The target is PTS lactose/cellobiose transporter subunit IIA from Ligilactobacillus salivarius: MEETVTKNKEKNLQLVMSIIVDAGNAKALAVKAIKEAKIGNQDTAQATLRKARDVLTDAHNAQTEMLMQEAQENYDVVTLLTVHSQEHLMTAITYCDLATDFIDIYNKLNKF

The starting design is a 71-residue minibinder: NNNDDDIKDKIGATLPILDDFLWLYPVHTKMLKGAKESGKASKEQIADVELEIRFIEMSIQKQINKLKALL

Predicted starting complex, target first:
Amino acid sequence: MEETVTKNKEKNLQLVMSIIVDAGNAKALAVKAIKEAKIGNQDTAQATLRKARDVLTDAHNAQTEMLMQEAQENYDVVTLLTVHSQEHLMTAITYCDLATDFIDIYNKLNKF
Amino acid sequence: NNNDDDIKDKIGATLPILDDFLWLYPVHTKMLKGAKESGKASKEQIADVELEIRFIEMSIQKQINKLKALL
């Protein structure tokens, strides 16, 4: 009982930390994609953005697993660390969405 | 060249992540100190914050190790 509860808490923390890391990496890739588009490397920009969205999918999967764990076992207290991970996930989504628009803008600008 | 740019990209991704964990760490150690001093926190609440701190410490070390491997 006590050992199982501790392992579930550790699994949840691993998911929380992985969301922070994956969201950070997705943001970095989105920024790189914008930079590639800026210098005219449209194919590289699109490939880099695709990679960013793949990493973002990993963060979404970790979030889904956290939600499933909460529904199955008990109601976890919402912690500052949990909220922080969700903030990073939400901002990473925004980074990727804006990167799509920036890449399109640079593509049009580089043709003039 | 391409190898130098790749290393620079990986450092640029890792530093903000490390910085975030370095910000989280003192926030949580202050929470732990406050919980212990208040006398109102349960043993389980204290243990939960201690576990959070251990995971933040491990994450800091992982990012430092990543940087060491790149430098």
């Amino acid at each position: 009982m006590e050992e199982t509860v501790t392992k579930n808490k550790e699994k949840n923390l691993q998911l929380v930390m992985s969301i922070i890391v994956d969201a950070g990496n997705a943001k970095a890739l989105a920024v790189k994609a914008i930079k590639e588009a800026k210098i005219g490397n449209q194919d590289t920009a699109q490939a880099t953005l695709r990679k960013a969205r793949d990493v973002l999918t990993d963060a979404h999967n970790a979030q889904t697993e956290m939600l499933m764990q909460e529904a199955q076992e008990n109601y976890d207290v919402v912690t500052l660390l949990t909220v922080h991970s969700q903030e990073h996930l939400m901002t990473a989504i925004t980074y990727c969405d804006l990167a799509t628009d920036f890449i399109d803008i640079y593509n049009k600008l580089n043709k003039f | 060249n391409n190898n130098d740019d790749d290393i620079k990209d990986k450092i640029g991704a890792t530093l903000p992540i490390l910085d975030d964990f370095l910000w989280l760490y003192p926030v949580h150690t202050k929470m732990l100190k406050g919980a212990k001093e208040s006398g109102k926190a349960s043993k389980e609440q204290i243990a939960d914050v201690e576990l959070e701190i251990r995971f933040i410490e491990m994450s800091i070390q992982k990012q430092i190790n990543k940087l060491k491997a790149l430098l």

The site is largely helical, with hydrophobic target residues (L13, M17, I20, V21, L81) bordered by lysines (K9, K32) and histidines (H84, H88). The binder meets it with two helices. The first brings I17, F21 and L24 to the hydrophobic surface, D20 to the histidines and D9 to the target's K32. The second lays L51, E52 and F55 around the target's L13, while E44 and D48 pair with the target's K9.

All structures and binding changes here are computed predictions, and none is measured. Each trial mutates the best binder so far, called the parent, and is compared with it.

## Trial 1: D48K/I56M

The predicted effect of D48K/I56M is that binding gets much weaker. In the parent, D48 forms a salt bridge with the target's K9, while I56 only grazes the target's M17. The variant has no reliable docked structure. Placing one lysine against another plausibly turns attraction into repulsion, though I56M may contribute.

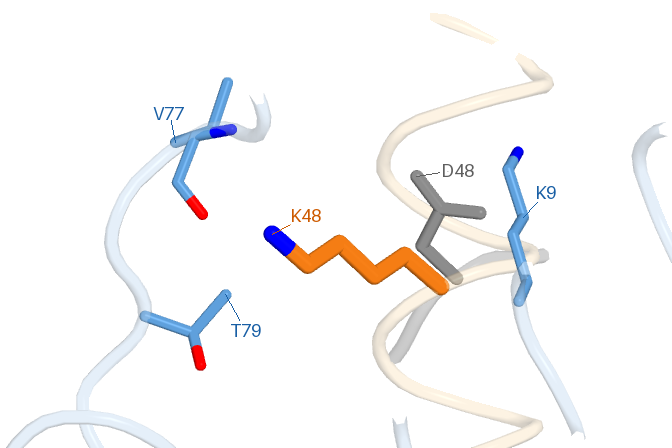
D48K is overlaid on the parent's pose near target K9, V77 and T79, with the old side chain gray, the new one orange and target residues blue. Dashes in these pictures mark polar contacts in a single prediction; the description keeps to bonds found in a majority of the models.

## Trial 2: M31L/E52P/I56P

The M31L/E52P/I56P mutations are predicted to compromise affinity severely. The parent's E52 rests against target L13 and L81, whereas M31 and I56 are peripheral. Proline cannot donate a backbone hydrogen bond, so two of them probably disrupt the second helix, and no convincing complex emerges.

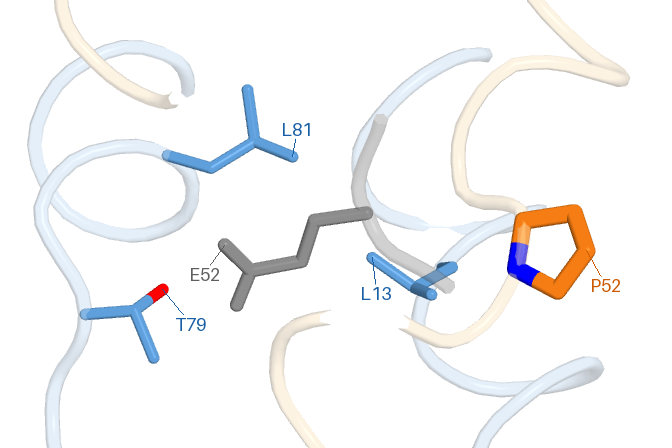
E52P is overlaid on the parent's pose beside target L13, T79 and L81.

## Trial 3: D20N/F55S

For the D20N/F55S variant, predicted affinity declines sharply. The parent's D20 hydrogen-bonds to target H84 and H88, and its F55 covers target E10, L13 and Q14. Asparagine removes the charge and serine removes the ring. Either loss could explain why the binder finds no dependable placement.

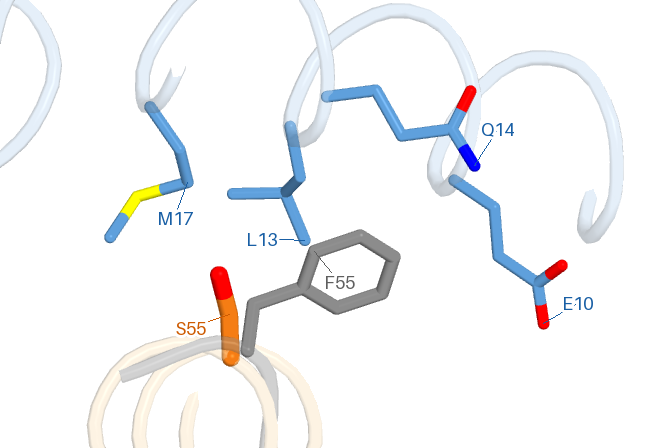
F55S is overlaid on the parent's pose near target E10, L13, Q14 and M17.

## Trial 4: D20Y/V27L/L51K

The expected effect of D20Y/V27L/L51K is a far weaker interaction, with the binding geometry left uncertain. Tyrosine puts a bulky ring where a compact carboxylate met the target's histidines. Lysine replaces a leucine lying against target K9, E10 and L13, perhaps sacrificing hydrophobic contact. V27 only brushes target L80 in the parent.

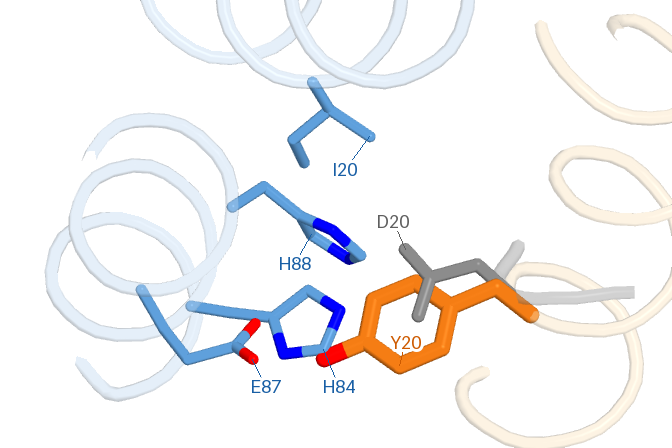
D20Y is overlaid on the parent's pose near target I20, H84, E87 and H88.

## Trial 5: F21Y/M31F/E52S

The F21Y/M31F/E52S mutations are expected to cost a great deal of affinity, and no clear docking arrangement remains. The parent's F21 sits on target M17, I20 and V21, a nonpolar patch that may poorly accommodate a hydroxyl. Serine also offers less reach toward target L13 and L81, and position 31 gains bulk, so the causes cannot be separated.

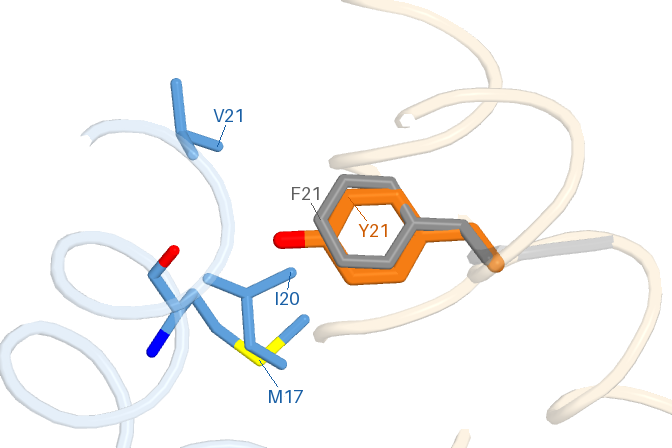
F21Y is overlaid on the parent's pose against target M17, I20 and V21.

## Trial 6: P26G/I46V/Q63K

For the P26G/I46V/Q63K variant, modelled affinity falls steeply and the complex becomes ill-defined. The contacts do not explain this: the parent's P26 and I46 have no lasting hold on the target, and its Q63 merely skims target V21. An effect on the binder's own fold is possible.

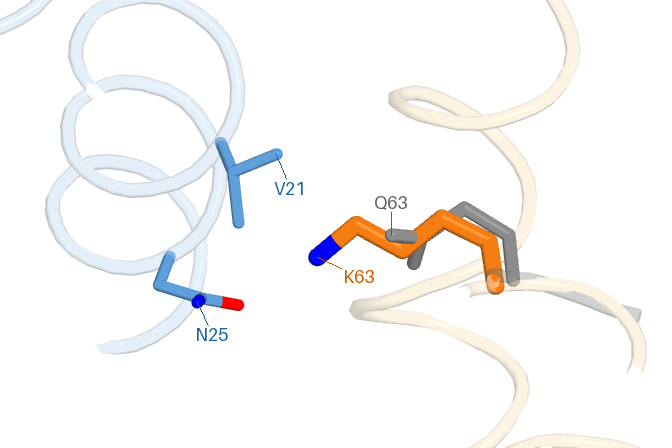
Q63K is overlaid on the parent's pose near target V21 and N25.

## Trial 7: M31K/Q61E

The predicted effect of M31K/Q61E is that binding gets stronger. Position 31, on the first helix, gives up its faint contact with target L80. Position 61, on the second, stays clear of the target. No new contact accounts for the gain, which may arise within the binder. This variant becomes the parent.

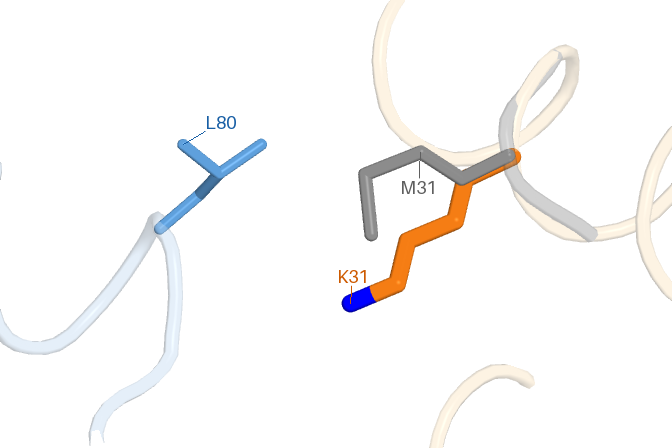
M31K is shown beside target L80.

## Trial 8: K8E/A41S/L71Q

The K8E/A41S/L71Q mutations boost predicted affinity. Position 8 lies in the first helix, 41 in a loop and 71 at the chain's end, and none engages the target steadily before or after. A more polar, more negative surface may help indirectly, but the contacts offer no explanation. All three join M31K/Q61E in the parent.

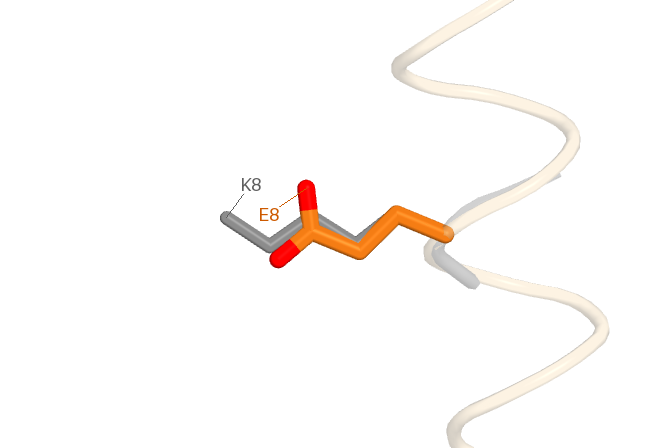
K8E is shown with no target residue close enough to draw.

## Trial 9: I17V/D48A

For the I17V/D48A variant, computed affinity declines. Valine preserves the contacts with target V21 and G24, but alanine loses the salt bridge to target K9. The binder's E44 also releases that lysine, and its W23 leaves target H84. Loss of the charge pairing is a plausible cause, although I17V may share responsibility. The parent is kept.

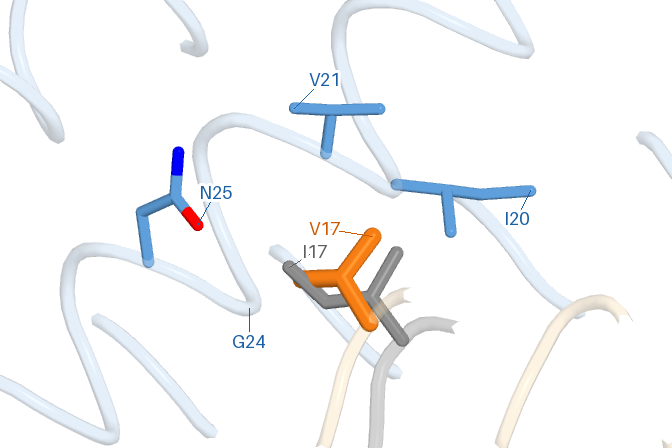
I17V is shown with target I20, V21, G24 and N25.

## Trial 10: K10E/K62E

The expected effect of K10E/K62E is that binding gets neither stronger nor weaker. These positions, one on each helix, make no sustained target contact as lysine or glutamate. Extra negative charge is therefore apparently no general advantage, and the pair is not carried forward.

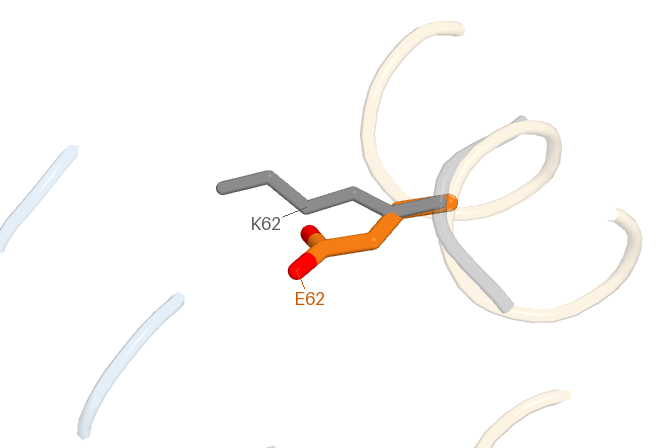
K62E is shown with no target residue within drawing range.

## Trial 11: L24Y/L51D/Q63Y

The L24Y/L51D/Q63Y mutations are predicted to weaken binding greatly, leaving no trustworthy pose. The parent's L24 fits against target L81 and H84, where tyrosine may be too large. Aspartate at 51 brings charge next to the target's nonpolar L13 and acidic E10. Together with L51K, this hints that the position prefers a hydrophobic residue, though neither substitution is tested alone.

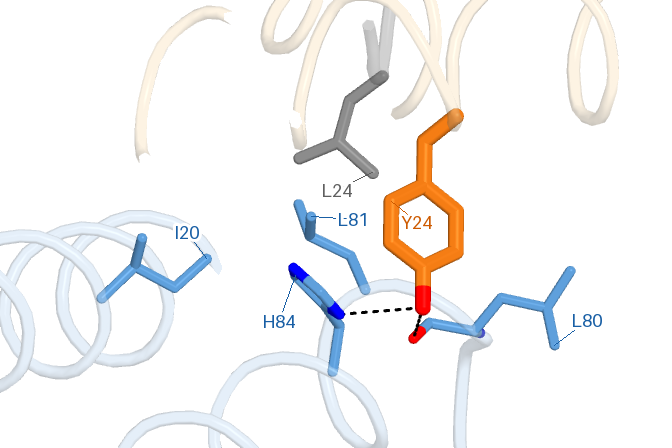
L24Y is shown with target I20, L80, L81 and H84.

## Trial 12: L24P/V27A/D48E

For the L24P/V27A/D48E variant, expected affinity drops far below the parent's, and docking is unresolved. Proline removes the leucine facing target L81 and H84 and may distort the first helix. V27A trims a marginal contact with target L80. D48E keeps the charge facing target K9, so it seems a milder change, but its own effect is hidden.

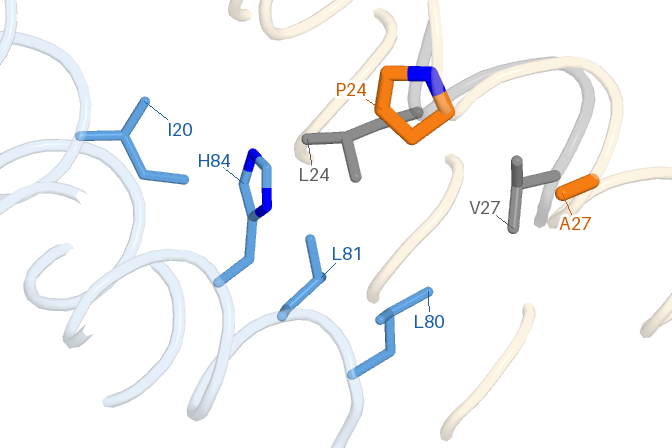
L24P and V27A are overlaid on the parent's pose near target I20, L80, L81 and H84.

## Trial 13: I17V/E52R

The predicted effect of I17V/E52R is that binding gets much weaker. Valine again holds target V21 and G24. Arginine retains target L13 and L81 and reaches T79, while the binder's A13 settles against target N25. Added contact evidently need not help. A positive charge near the target's K9 may be unfavorable, but I17V remains a possible contributor.

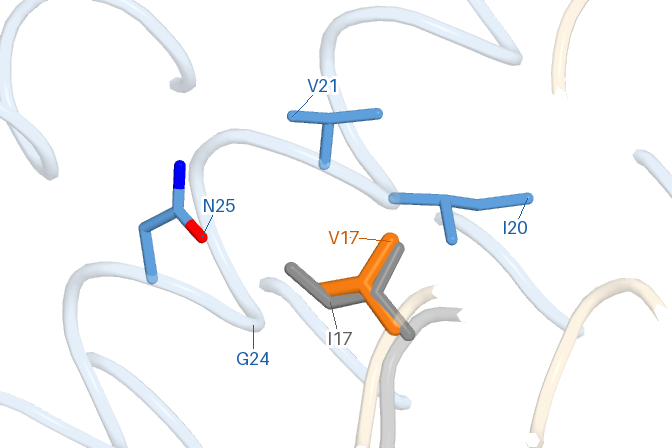
I17V is shown beside target I20, V21, G24 and N25.

## Trial 14: A13K/I17M/F55H

The A13K/I17M/F55H mutations sharply reduce modelled affinity. The binder adopts a different pose, in which none of these positions touches the target consistently. Position 17 loses target V21 and G24, and position 55 loses target E10, L13, Q14 and M17. Histidine may be too polar for that patch, or lysine too large where alanine approached target N25 and A28.

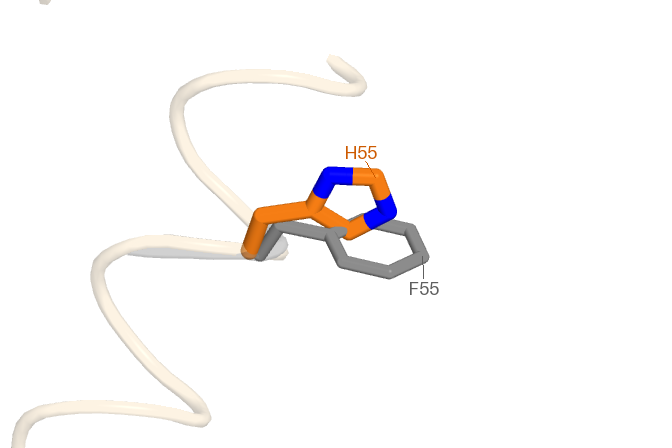
F55H is shown with the old binder overlaid on the new pose and no target residue near enough to draw.

## Trial 15: D20E/F21M

For the D20E/F21M variant, predicted affinity declines drastically, and no credible binding mode is found. Glutamate keeps the charge but adds a carbon, possibly misplacing it against target H84 and H88. Methionine remains hydrophobic but lacks the flat ring that covered target M17, I20 and V21. Shape appears to matter at one or both positions.

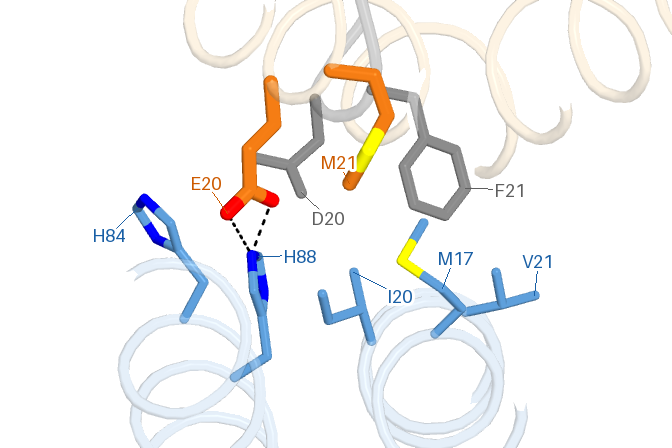
D20E and F21M are shown with target M17, I20, V21, H84 and H88.

## Trial 16: I17A/E52D/K66E

The computed effect of I17A/E52D/K66E is a large loss of binding strength. Alanine keeps target V21 but loses G24, and position 66 no longer brushes target N25. Aspartate keeps target L81 but loses L13 and pairs with target K9, which the binder's E44 releases. The binder's F55 also slips off target M17. New contacts, from binder D9 to target K51 and binder A13 to target N25, apparently cannot offset the thinner packing.

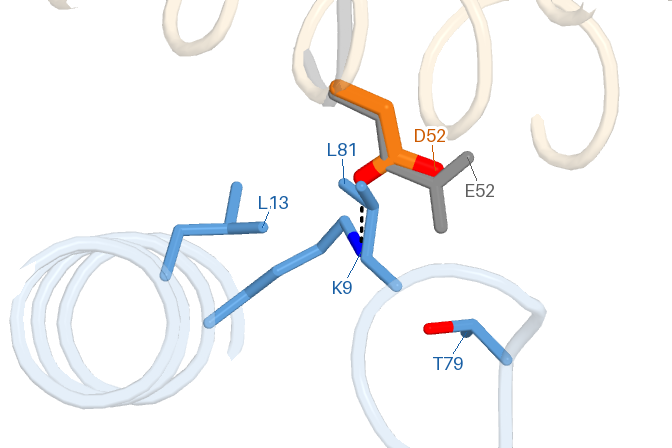
E52D is shown with target K9, L13, T79 and L81.

## Trial 17: P26G/K31M

The P26G/K31M mutations leave computed affinity about the same, and the parent stays. Position 26 remains out of contact, the restored methionine grazes target L80, and the binder's L51 loses its contact with target K9. This suggests that neither P26 nor K31 is essential, unless the two changes offset each other.

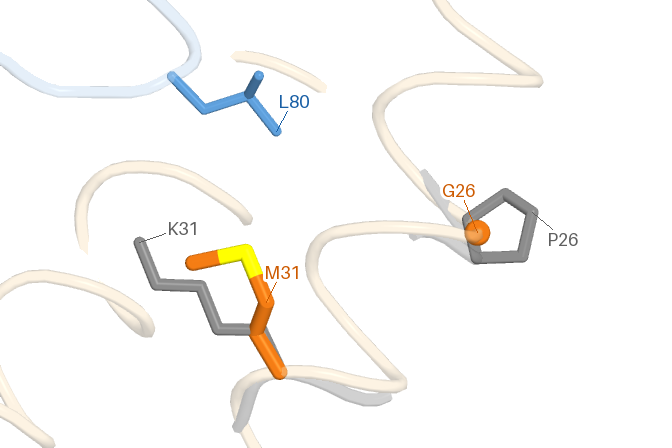
K31M and P26G are shown with target L80.

## Trial 18: L51F/I56A

For the L51F/I56A variant, predicted affinity plunges and the binder's placement becomes doubtful. Phenylalanine may crowd the space that leucine fills against target K9, E10 and L13, so hydrophobicity alone may not suffice. I56A also removes bulk near target M17 that could support the binder's fold.

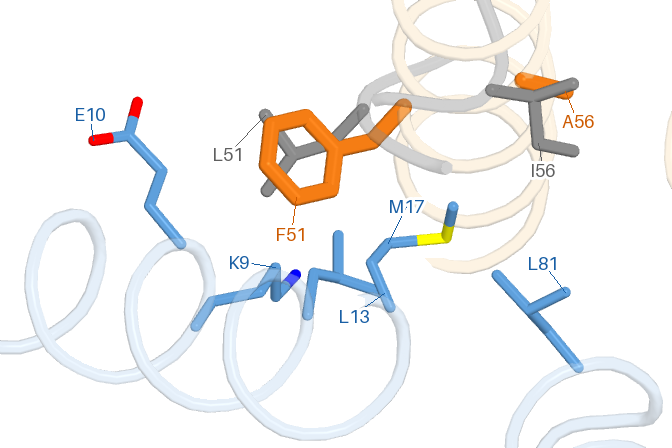
L51F and I56A are overlaid on the parent's pose near target K9, E10, L13, M17 and L81.

## Trial 19: F21S/V27W/E52W

The expected effect of F21S/V27W/E52W is that binding gets far weaker, with no well-defined complex. Serine strips the ring from the patch formed by target M17, I20 and V21. The tryptophans add bulk near target L80 and against target L13 and L81, where they may clash.

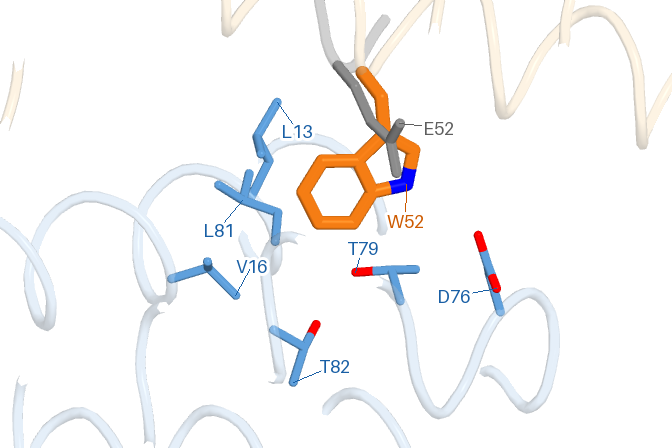
E52W is overlaid on the parent's pose near target L13, V16, D76, T79, L81 and T82.

## The resulting design

The best design is the trial 8 variant, carrying K8E/M31K/A41S/Q61E/L71Q: NNNDDDIEDKIGATLPILDDFLWLYPVHTKKLKGAKESGKSSKEQIADVELEIRFIEMSIEKQINKLKALQ

It is predicted to bind far better than the starting design, with a confidently modelled interface. The original contacts persist, and the binder's F55 also reaches target M17, yet none of the mutated residues steadily touches the target.

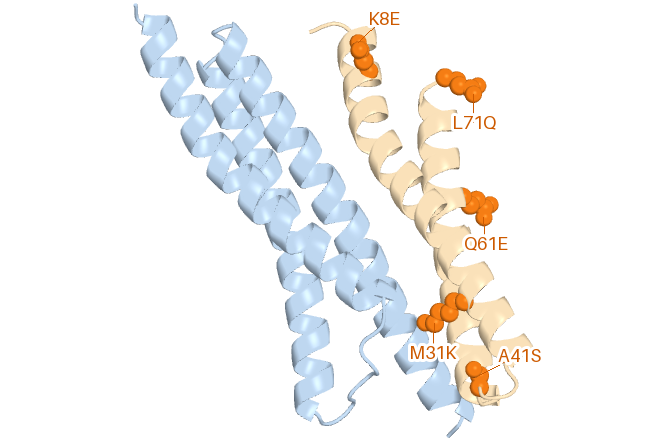
The final complex shows the target in pale blue, the binder in pale orange and side chains that differ from the start as orange spheres.

## What the target wants

The predictions favor a hydrophobic center with acidic residues around it. On the binder's first helix, that means isoleucine at 17 over target V21 and G24, phenylalanine at 21 over target M17, I20 and V21, and leucine at 24 against target L81 and H84. A short carboxylate at 20 meets the target's histidines, with binder W23 and H28 packing alongside and D9 pairing with target K32.

On the second helix, they favor leucine at 51 and phenylalanine at 55 around target L13, a glutamate at 52 long enough to touch target L13 and L81, and acids at 44 and 48 facing target K9.

Because every mutation comes in combination, these preferences are inferences. The predictions argue against new prolines in the contact helices, positive charge near target K9, and polar or differently sized replacements for the central hydrophobic residues. They favor preserving this face and exploring polar substitutions away from it.